Target, a DUF3888 domain-containing protein from Bacillaceae: MKKSLFISLMAILLAVTSPVDSKAKNDDNLLSDAFITTLSPHIGNAVTGYYGELTQYALYDVKIISIKRTQSGRSFDFNVVVKIFPFEKAHNYIGVDTLTLSVEPSGVNVTNYIHEEYK

Starting minibinder, 93 residues: GRRVELEVGGRRLSAFVGQPIPATTPDGERVILSIYTFAKPADREAVLEAVREEVRRLVREFPRRVRVRIEIIEKPDRIVARVLYRPLTPEEQ

Backbone model:
Amino acid sequence: MKKSLFISLMAILLAVTSPVDSKAKNDDNLLSDAFITTLSPHIGNAVTGYYGELTQYALYDVKIISIKRTQSGRSFDFNVVVKIFPFEKAHNYIGVDTLTLSVEPSGVNVTNYIHEEYK
Amino acid sequence: GRRVELEVGGRRLSAFVGQPIPATTPDGERVILSIYTFAKPADREAVLEAVREEVRRLVREFPRRVRVRIEIIEKPDRIVARVLYRPLTPEEQ
Repeated sequence: MKKSLFISLMAILLAVTSPVDSKAKNDDNLLSDAFITTLSPHIGNAVTGYYGELTQYALYDVKIISIKRTQSGRSFDFNVVVKIFPFEKAHNYIGVDTLTLSVEPSGVNVTNYIHEEYK
Repeated sequence: GRRVELEVGGRRLSAFVGQPIPATTPDGERVILSIYTFAKPADREAVLEAVREEVRRLVREFPRRVRVRIEIIEKPDRIVARVLYRPLTPEEQ
């Protein structure tokens, strides 16, 4: 009993002084990937709307260009700018498209779509 | 997007319509883009007329006056109508 308590206290102390979990560092994209995933229904609808047909893009190719609050203070209203690379079959890229999204507690909306030809 | 039924001259045409989106054209115009897709055997003239009538109906409900452009793209298996709504400038009003 007393030896078990001492061992438990040593384990707690070691855990507190242990370096940051290296597995978390190896998943540096986890937060941004999860965030992009929540945007993906809205991006997908906008892409399909822009091209007039079902159009694909890869989530791992989505680039977050900026995230900015739209009001002063710690308001939860944001403008998010993303860049995407839509493609046809066999990853034949057809655009370099920039979307602006409003992200608010009331919902997510695409507020601008800019298309550039892929070169 | 959703399926809609349009009428022209007693004919019914079925279209898929995407969510309208705000967009900027290559020449810098800010527009609202709405896309209608019609499966063949729909024909170009019937599609254009049906879309014109639908646009007239929708524009009556707009809070602002707009200029409308309709671009028809004919593909082997479908016809795509791109509808661009541009708010009029003060000089155009």

The site comprised a target helix carrying Asn45, Ala46, Thr48, Gly49 and Tyr50, the following loop with Gly52 and Glu53, and a strand from Val110 to Ile114. The binder's third strand paired with that strand, while its fourth, fifth and sixth strands reached the helix and loop. All structures and outcomes here were computed, not measured. Substitutions always refer to the binder.

## Design 1: Arg30Glu + Arg82His

In the starting design, Arg30 hydrogen-bonded to target Asn112, and Arg82 to the backbone of target Tyr50. Replacing both was predicted to weaken binding greatly. No reliable complex emerged, possibly because the shorter side chains could not maintain those bonds.

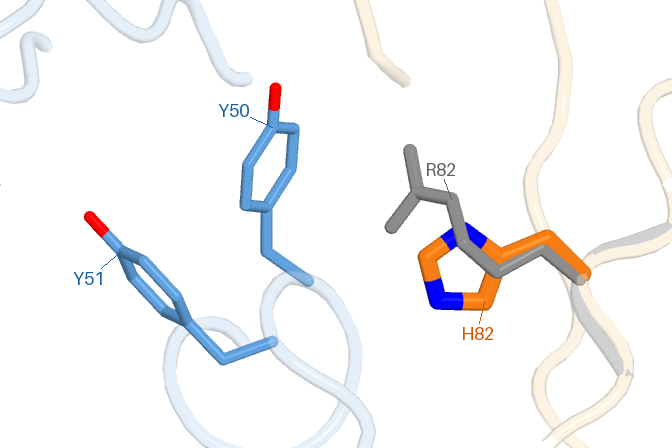
Arg82His overlaid on the earlier pose near target Tyr50 and Tyr51, with the old side chain gray, the new one orange and target residues blue. The close-ups each come from a single predicted structure, whose polar contacts are dashed; a bond that most other predictions lack is treated as absent in the text.

## Design 2: Ala23Asn + Ile35Leu + Arg78His

Ala23 rested against target Tyr113 and Ile35 against target Gly52, while Arg78 formed a salt bridge with target Glu53. The combination was predicted to be very harmful, and the binder's placement became uncertain. Crowding at position 23 or loss of the charge pair could have contributed.

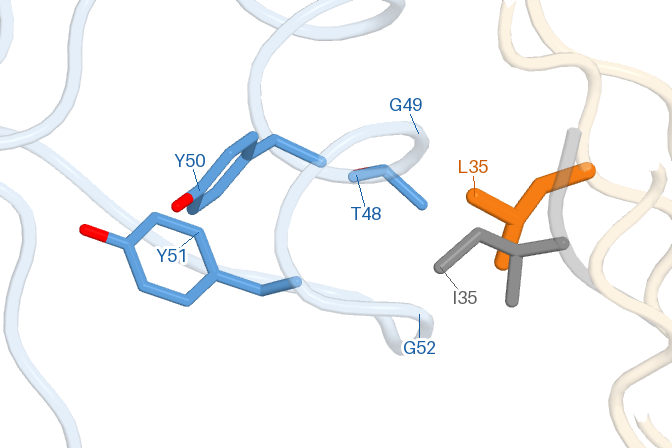
Ile35Leu beside target Thr48 through Gly52.

## Design 3: Thr37Tyr

Thr37 hydrogen-bonded to the backbone of target Gly52. This substitution alone was predicted to weaken binding sharply, leaving no dependable pose. Tyrosine holds its hydroxyl much farther out than threonine does, and its ring probably did not fit so near the target loop.

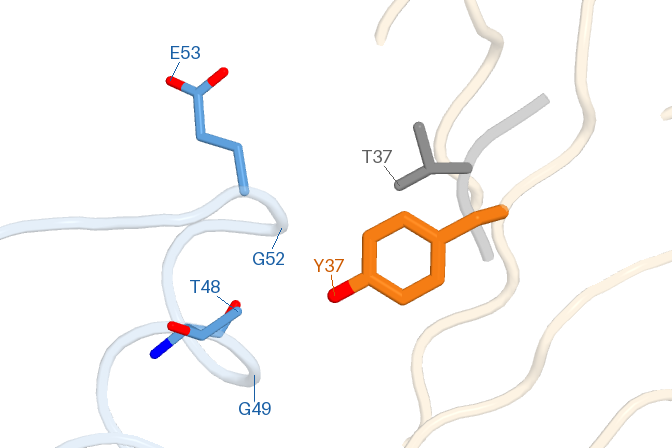
Thr37Tyr near target Thr48, Gly49, Gly52 and Glu53.

## Design 4: Arg30Glu + Lys75His + Arg78Tyr

Arg30 bonded to target Asn112, and both Lys75 and Arg78 formed salt bridges with target Glu53. Predicted binding was far weaker after the change. The new contacts could not be assigned, but removing both positive partners of that glutamate was a plausible cause.

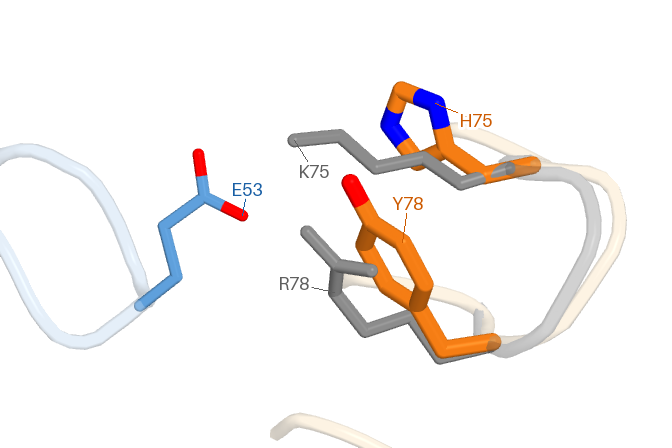
Arg78Tyr + Lys75His overlaid on the earlier pose near target Glu53.

## Design 5: Ile21Val + Ile72Leu + Val80Ile

Ile21 lay against target Ala46, Tyr50 and Tyr113. Ile72 had no lasting target contact, and Val80 grazed target Gly52. Together the substitutions were predicted to strengthen binding, and all three were carried forward in the best design so far.

Val21 met target Ala46, Gly49 and Tyr113, Ile80 brushed target Tyr51, and Leu72 stayed out of the interface. The smaller valine may have fitted better between the target's helix and strand, though its effect was not isolated.

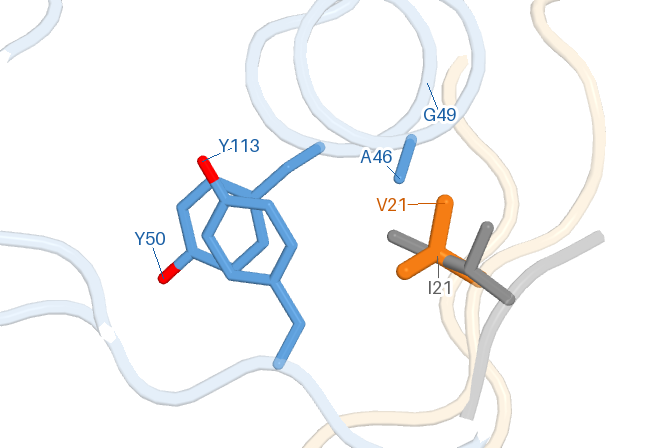
Ile21Val among target Ala46, Gly49, Tyr50 and Tyr113.

## Design 6: Ala23Arg + Arg30Ser + Ile35Leu

Ala23 touched target Tyr113, Arg30 bonded to target Asn112 and the Thr111 backbone, and Ile35 lay along target Tyr50, Tyr51 and Gly52. This set was predicted to be very harmful and gave no credible complex. Arginine may have been too large at position 23, or serine too short to replace Arg30.

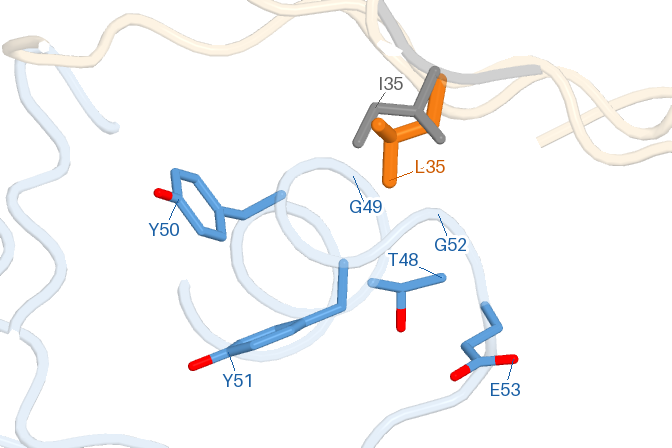
Ile35Leu overlaid on the earlier pose beside target Thr48 through Glu53.

## Design 7: Val21Trp

Val21 sat among target Ala46, Gly49 and Tyr113. Tryptophan here was predicted to weaken binding greatly, and the binder could not be placed reliably. A space that accepted isoleucine and valine was probably too tight for the indole ring.

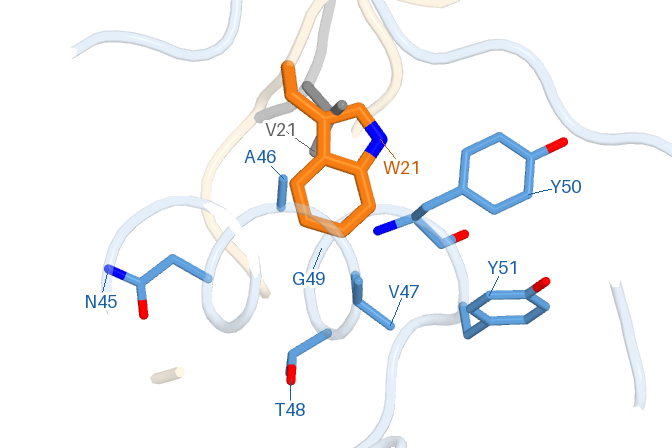
Val21Trp overlaid on the earlier pose beside target Asn45 through Tyr51.

## Design 8: Gln19Arg + Pro22Arg

Gln19, in a binder loop, skimmed target Asn45 and Gly49. Pro22 leaned on target Thr111 and shared a backbone hydrogen bond with target Tyr113. The two arginines were predicted to be severely harmful, with no trustworthy pose. Losing proline's fixed geometry may have disturbed the strand pairing, although Arg19 could also have been responsible.

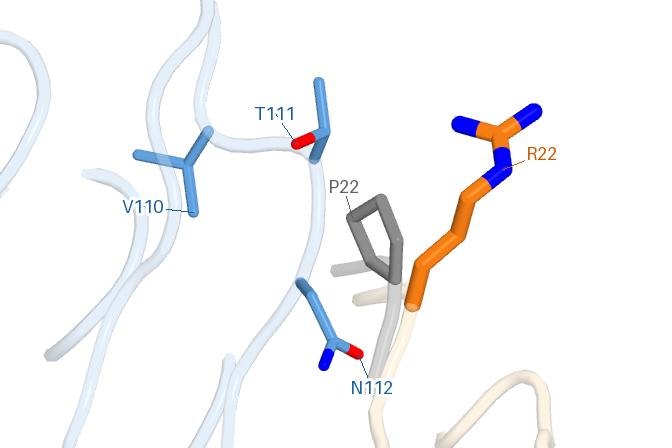
Pro22Arg beside target Val110, Thr111 and Asn112.

## Design 9: Ala23Ile + Arg82Val

Ala23 contacted target Tyr113, while Arg82 now only brushed target Tyr50. The pair was predicted to weaken binding.

Ile23 met target Tyr50 instead, and Val82 had no stable contact. Binder Thr24 lost its backbone bond to target Tyr113, Ile35 its contact with target Tyr51, and Arg78 its salt bridge. The bulkier residue at position 23 may have wedged the paired strands apart.

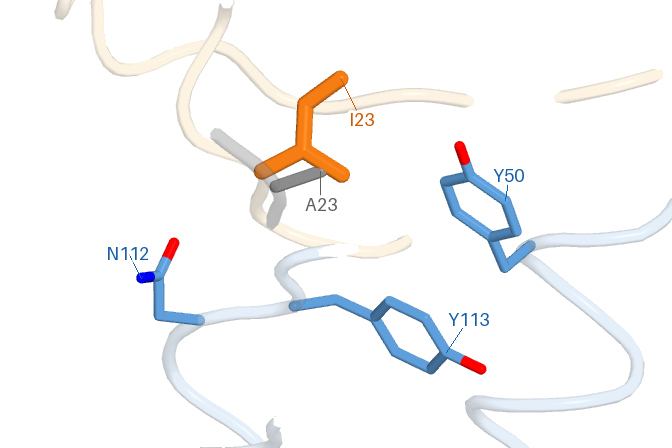
Ala23Ile near target Tyr50, Asn112 and Tyr113.

## Design 10: Gly18Phe

Gly18, in a binder loop, made only glancing contact with target Gly49. Phenylalanine was predicted to strengthen binding greatly, and this became the best design so far.

The ring lay across target Thr48, Gly52 and Glu53, where the helix gives way to the loop. Covering surface that glycine could not reach probably explained the gain, which came even though binder Thr37 lost its hydrogen bond to target Gly52.

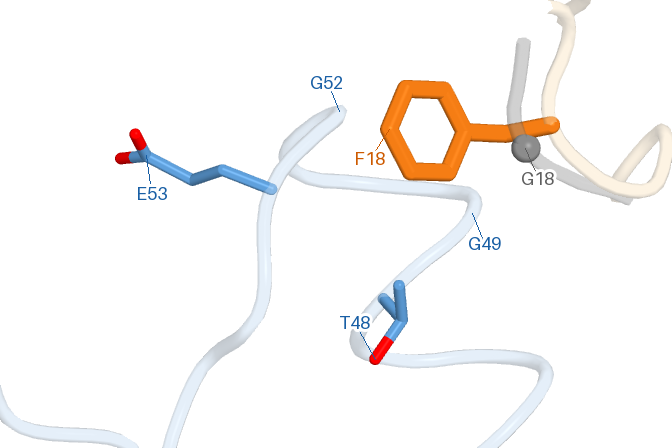
Gly18Phe with target Thr48, Gly49, Gly52 and Glu53.

## Design 11: Gln19Asn + Ile35Val

Gln19 scarcely reached target Asn45 and Gly49, and Ile35 rested on target Tyr51 and Gly52. Shortening both was predicted to be helpful, and both substitutions were kept.

Asn19 settled against target Asn45 and hydrogen-bonded to it, while Val35 retained the Gly52 contact. The shorter amide seemed better placed for bonding, but valine's share of the gain could not be separated.

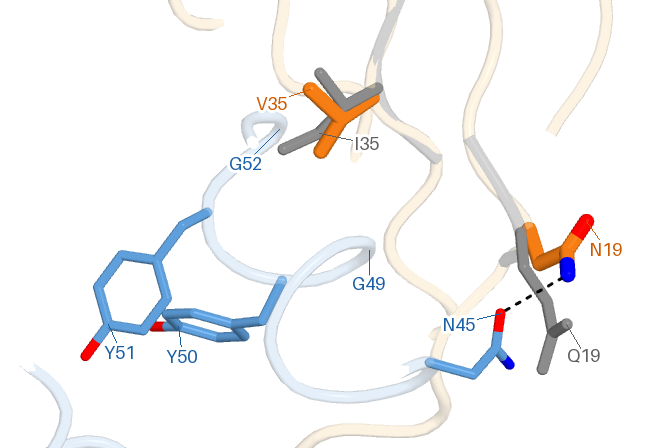
Ile35Val + Gln19Asn near target Asn45 and Gly49 through Gly52.

## Design 12: Glu29Asp + Leu33Val + Glu49Arg

Leu33 lay against target Tyr50, whereas binder Glu29 and Glu49 had no persistent target contacts. The substitutions were predicted to be harmless but brought no clear gain and were not kept. Val33 still reached the tyrosine, suggesting that a smaller nonpolar side chain sufficed. Binder Lys75 gained a salt bridge with target Glu53, while Arg30 lost its packing against target Asn112.

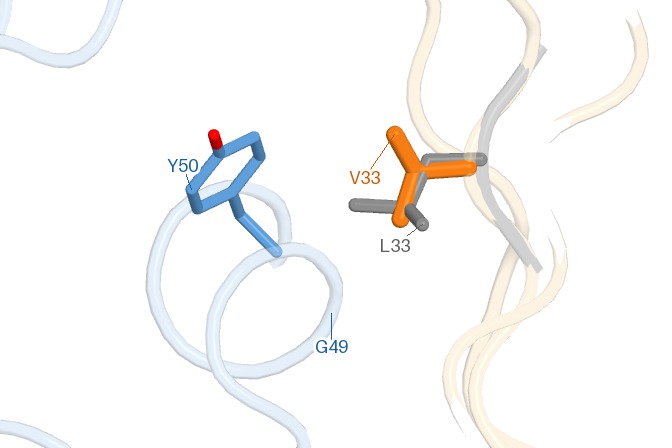
Leu33Val beside target Gly49 and Tyr50.

## Design 13: Asn19Gln + Leu33His

Asn19 bonded to target Asn45, and Leu33 contacted target Tyr50. Relative to the best design so far, this pair was predicted to weaken binding greatly.

The binder shifted, Gln19 only grazed target Asn45 and Gly49, and Arg82 lost its bond to the backbone of target Tyr50. His33 still touched that tyrosine. Since earlier designs tolerated Gln19, polar histidine at a nonpolar contact was the likelier main cause.

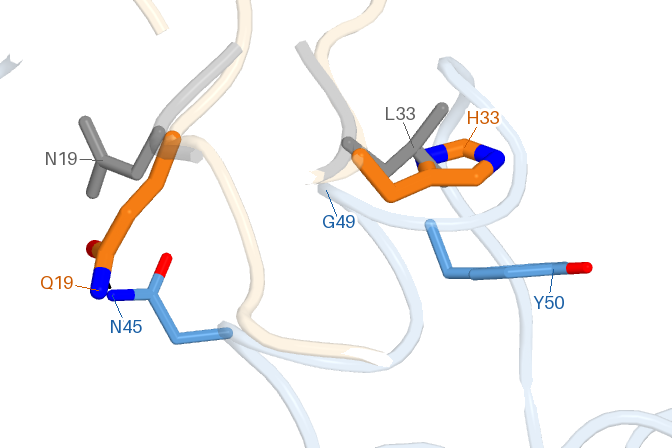
Leu33His + Asn19Gln near target Asn45, Gly49 and Tyr50, with the old binder overlaid on the new pose.

## Design 14: Thr24Ile

Thr24 hydrogen-bonded to target Asn112 through both side chain and backbone, and paired with the backbone of target Tyr113. Isoleucine was predicted to be harmful.

Ile24 kept the pairing and touched target Asn112 and Ile114, but no longer bonded to Asn112. Binder Arg30 lost its bond to target Thr111 and its packing against Asn112, while Ala23 gained contact with target Tyr50. Extra nonpolar contact apparently did not repay the lost hydrogen bonds.

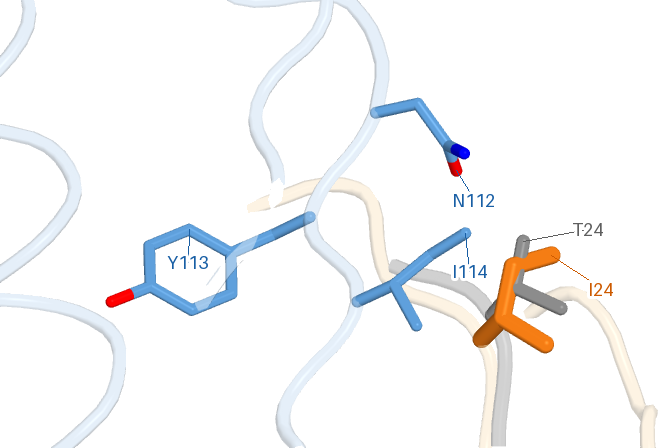
Thr24Ile beside target Asn112, Tyr113 and Ile114.

## Design 15: Ala23Asp + Thr37Asp + Arg82Met

Ala23 touched target Tyr113, Thr37 skimmed target Gly52, and Arg82 bonded to both the backbone and side chain of target Tyr50. The prediction was for much weaker binding, without a dependable pose. Burying a charge at position 23, placing an acid near target Glu53 and removing arginine's hydrogen bonds were all possible causes.

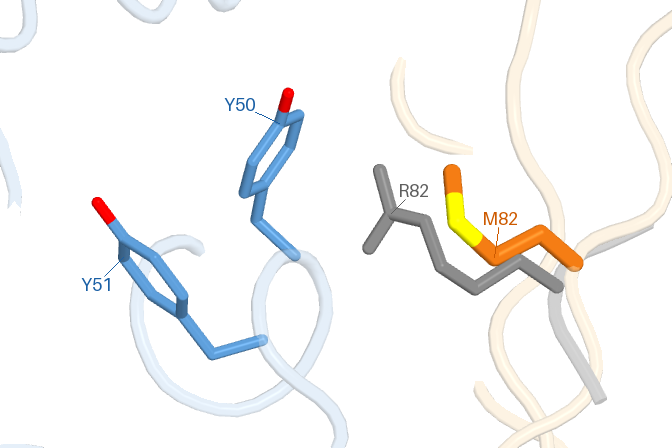
Arg82Met overlaid on the earlier pose near target Tyr50 and Tyr51.

## Design 16: Ala42Val + Val59Ala

Neither Ala42, in a binder loop, nor Val59, in its first helix, made regular contact with the target. The pair was predicted to leave binding about unchanged and was not kept. Both positions stayed outside the interface, which probably explained the result, although binder Thr24 picked up contact with target Ile114.

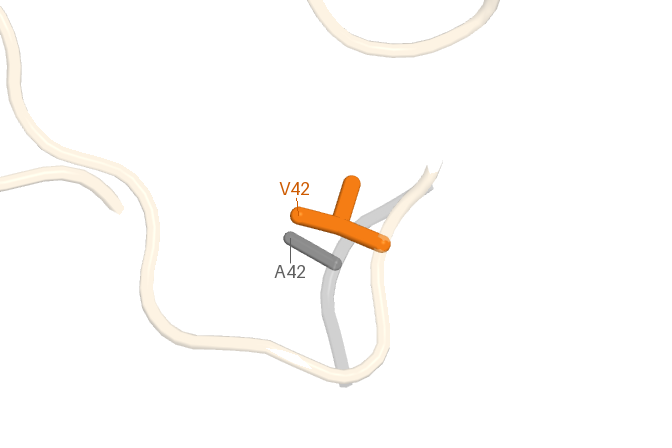
Ala42Val, with no target residue near enough to be drawn.

## The resulting binder

The best design overall: GRRVELEVGGRRLSAFVFNPVPATTPDGERVILSVYTFAKPADREAVLEAVREEVRRLVREFPRRVRVRIELIEKPDRIIARVLYRPLTPEEQ

It carried Gly18Phe + Gln19Asn + Ile21Val + Ile35Val + Ile72Leu + Val80Ile and was predicted to bind far more strongly than the starting design, with a confidently modelled interface.

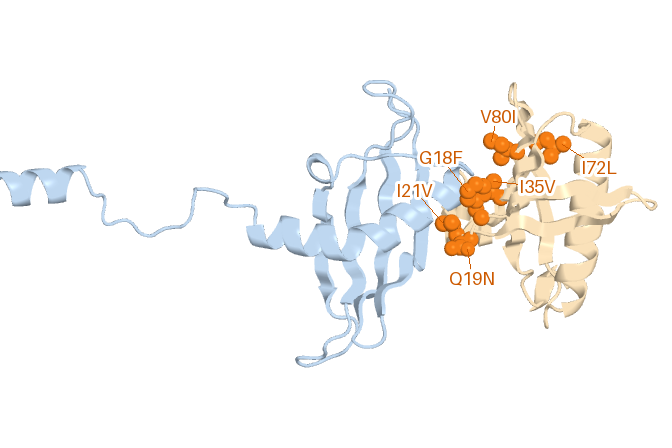
The final complex, with the target pale blue, the binder pale orange and side chains that differ from the start as orange spheres.

Along the target helix and loop, the predictions favored an aromatic ring at binder position 18, the clearest single gain. They also favored a short amide at 19 facing target Asn45 and modest aliphatic side chains at 21, 33 and 35, though that evidence came largely from combined substitutions. Along the target strand, they favored backbone pairing through binder Pro22 and Thr24, a small residue at 23, and hydrogen bonds from Thr24 and Arg30 to target Asn112. Binder Arg78 and Arg82 supplied polar partners for target Glu53 and Tyr50, respectively.

The predictions argued directly against tryptophan at 21, tyrosine at 37 and isoleucine at 24. With less certainty, because other substitutions came with them, they also disfavored enlarging Ala23, making position 33 polar, and giving up Pro22 or the interface arginines.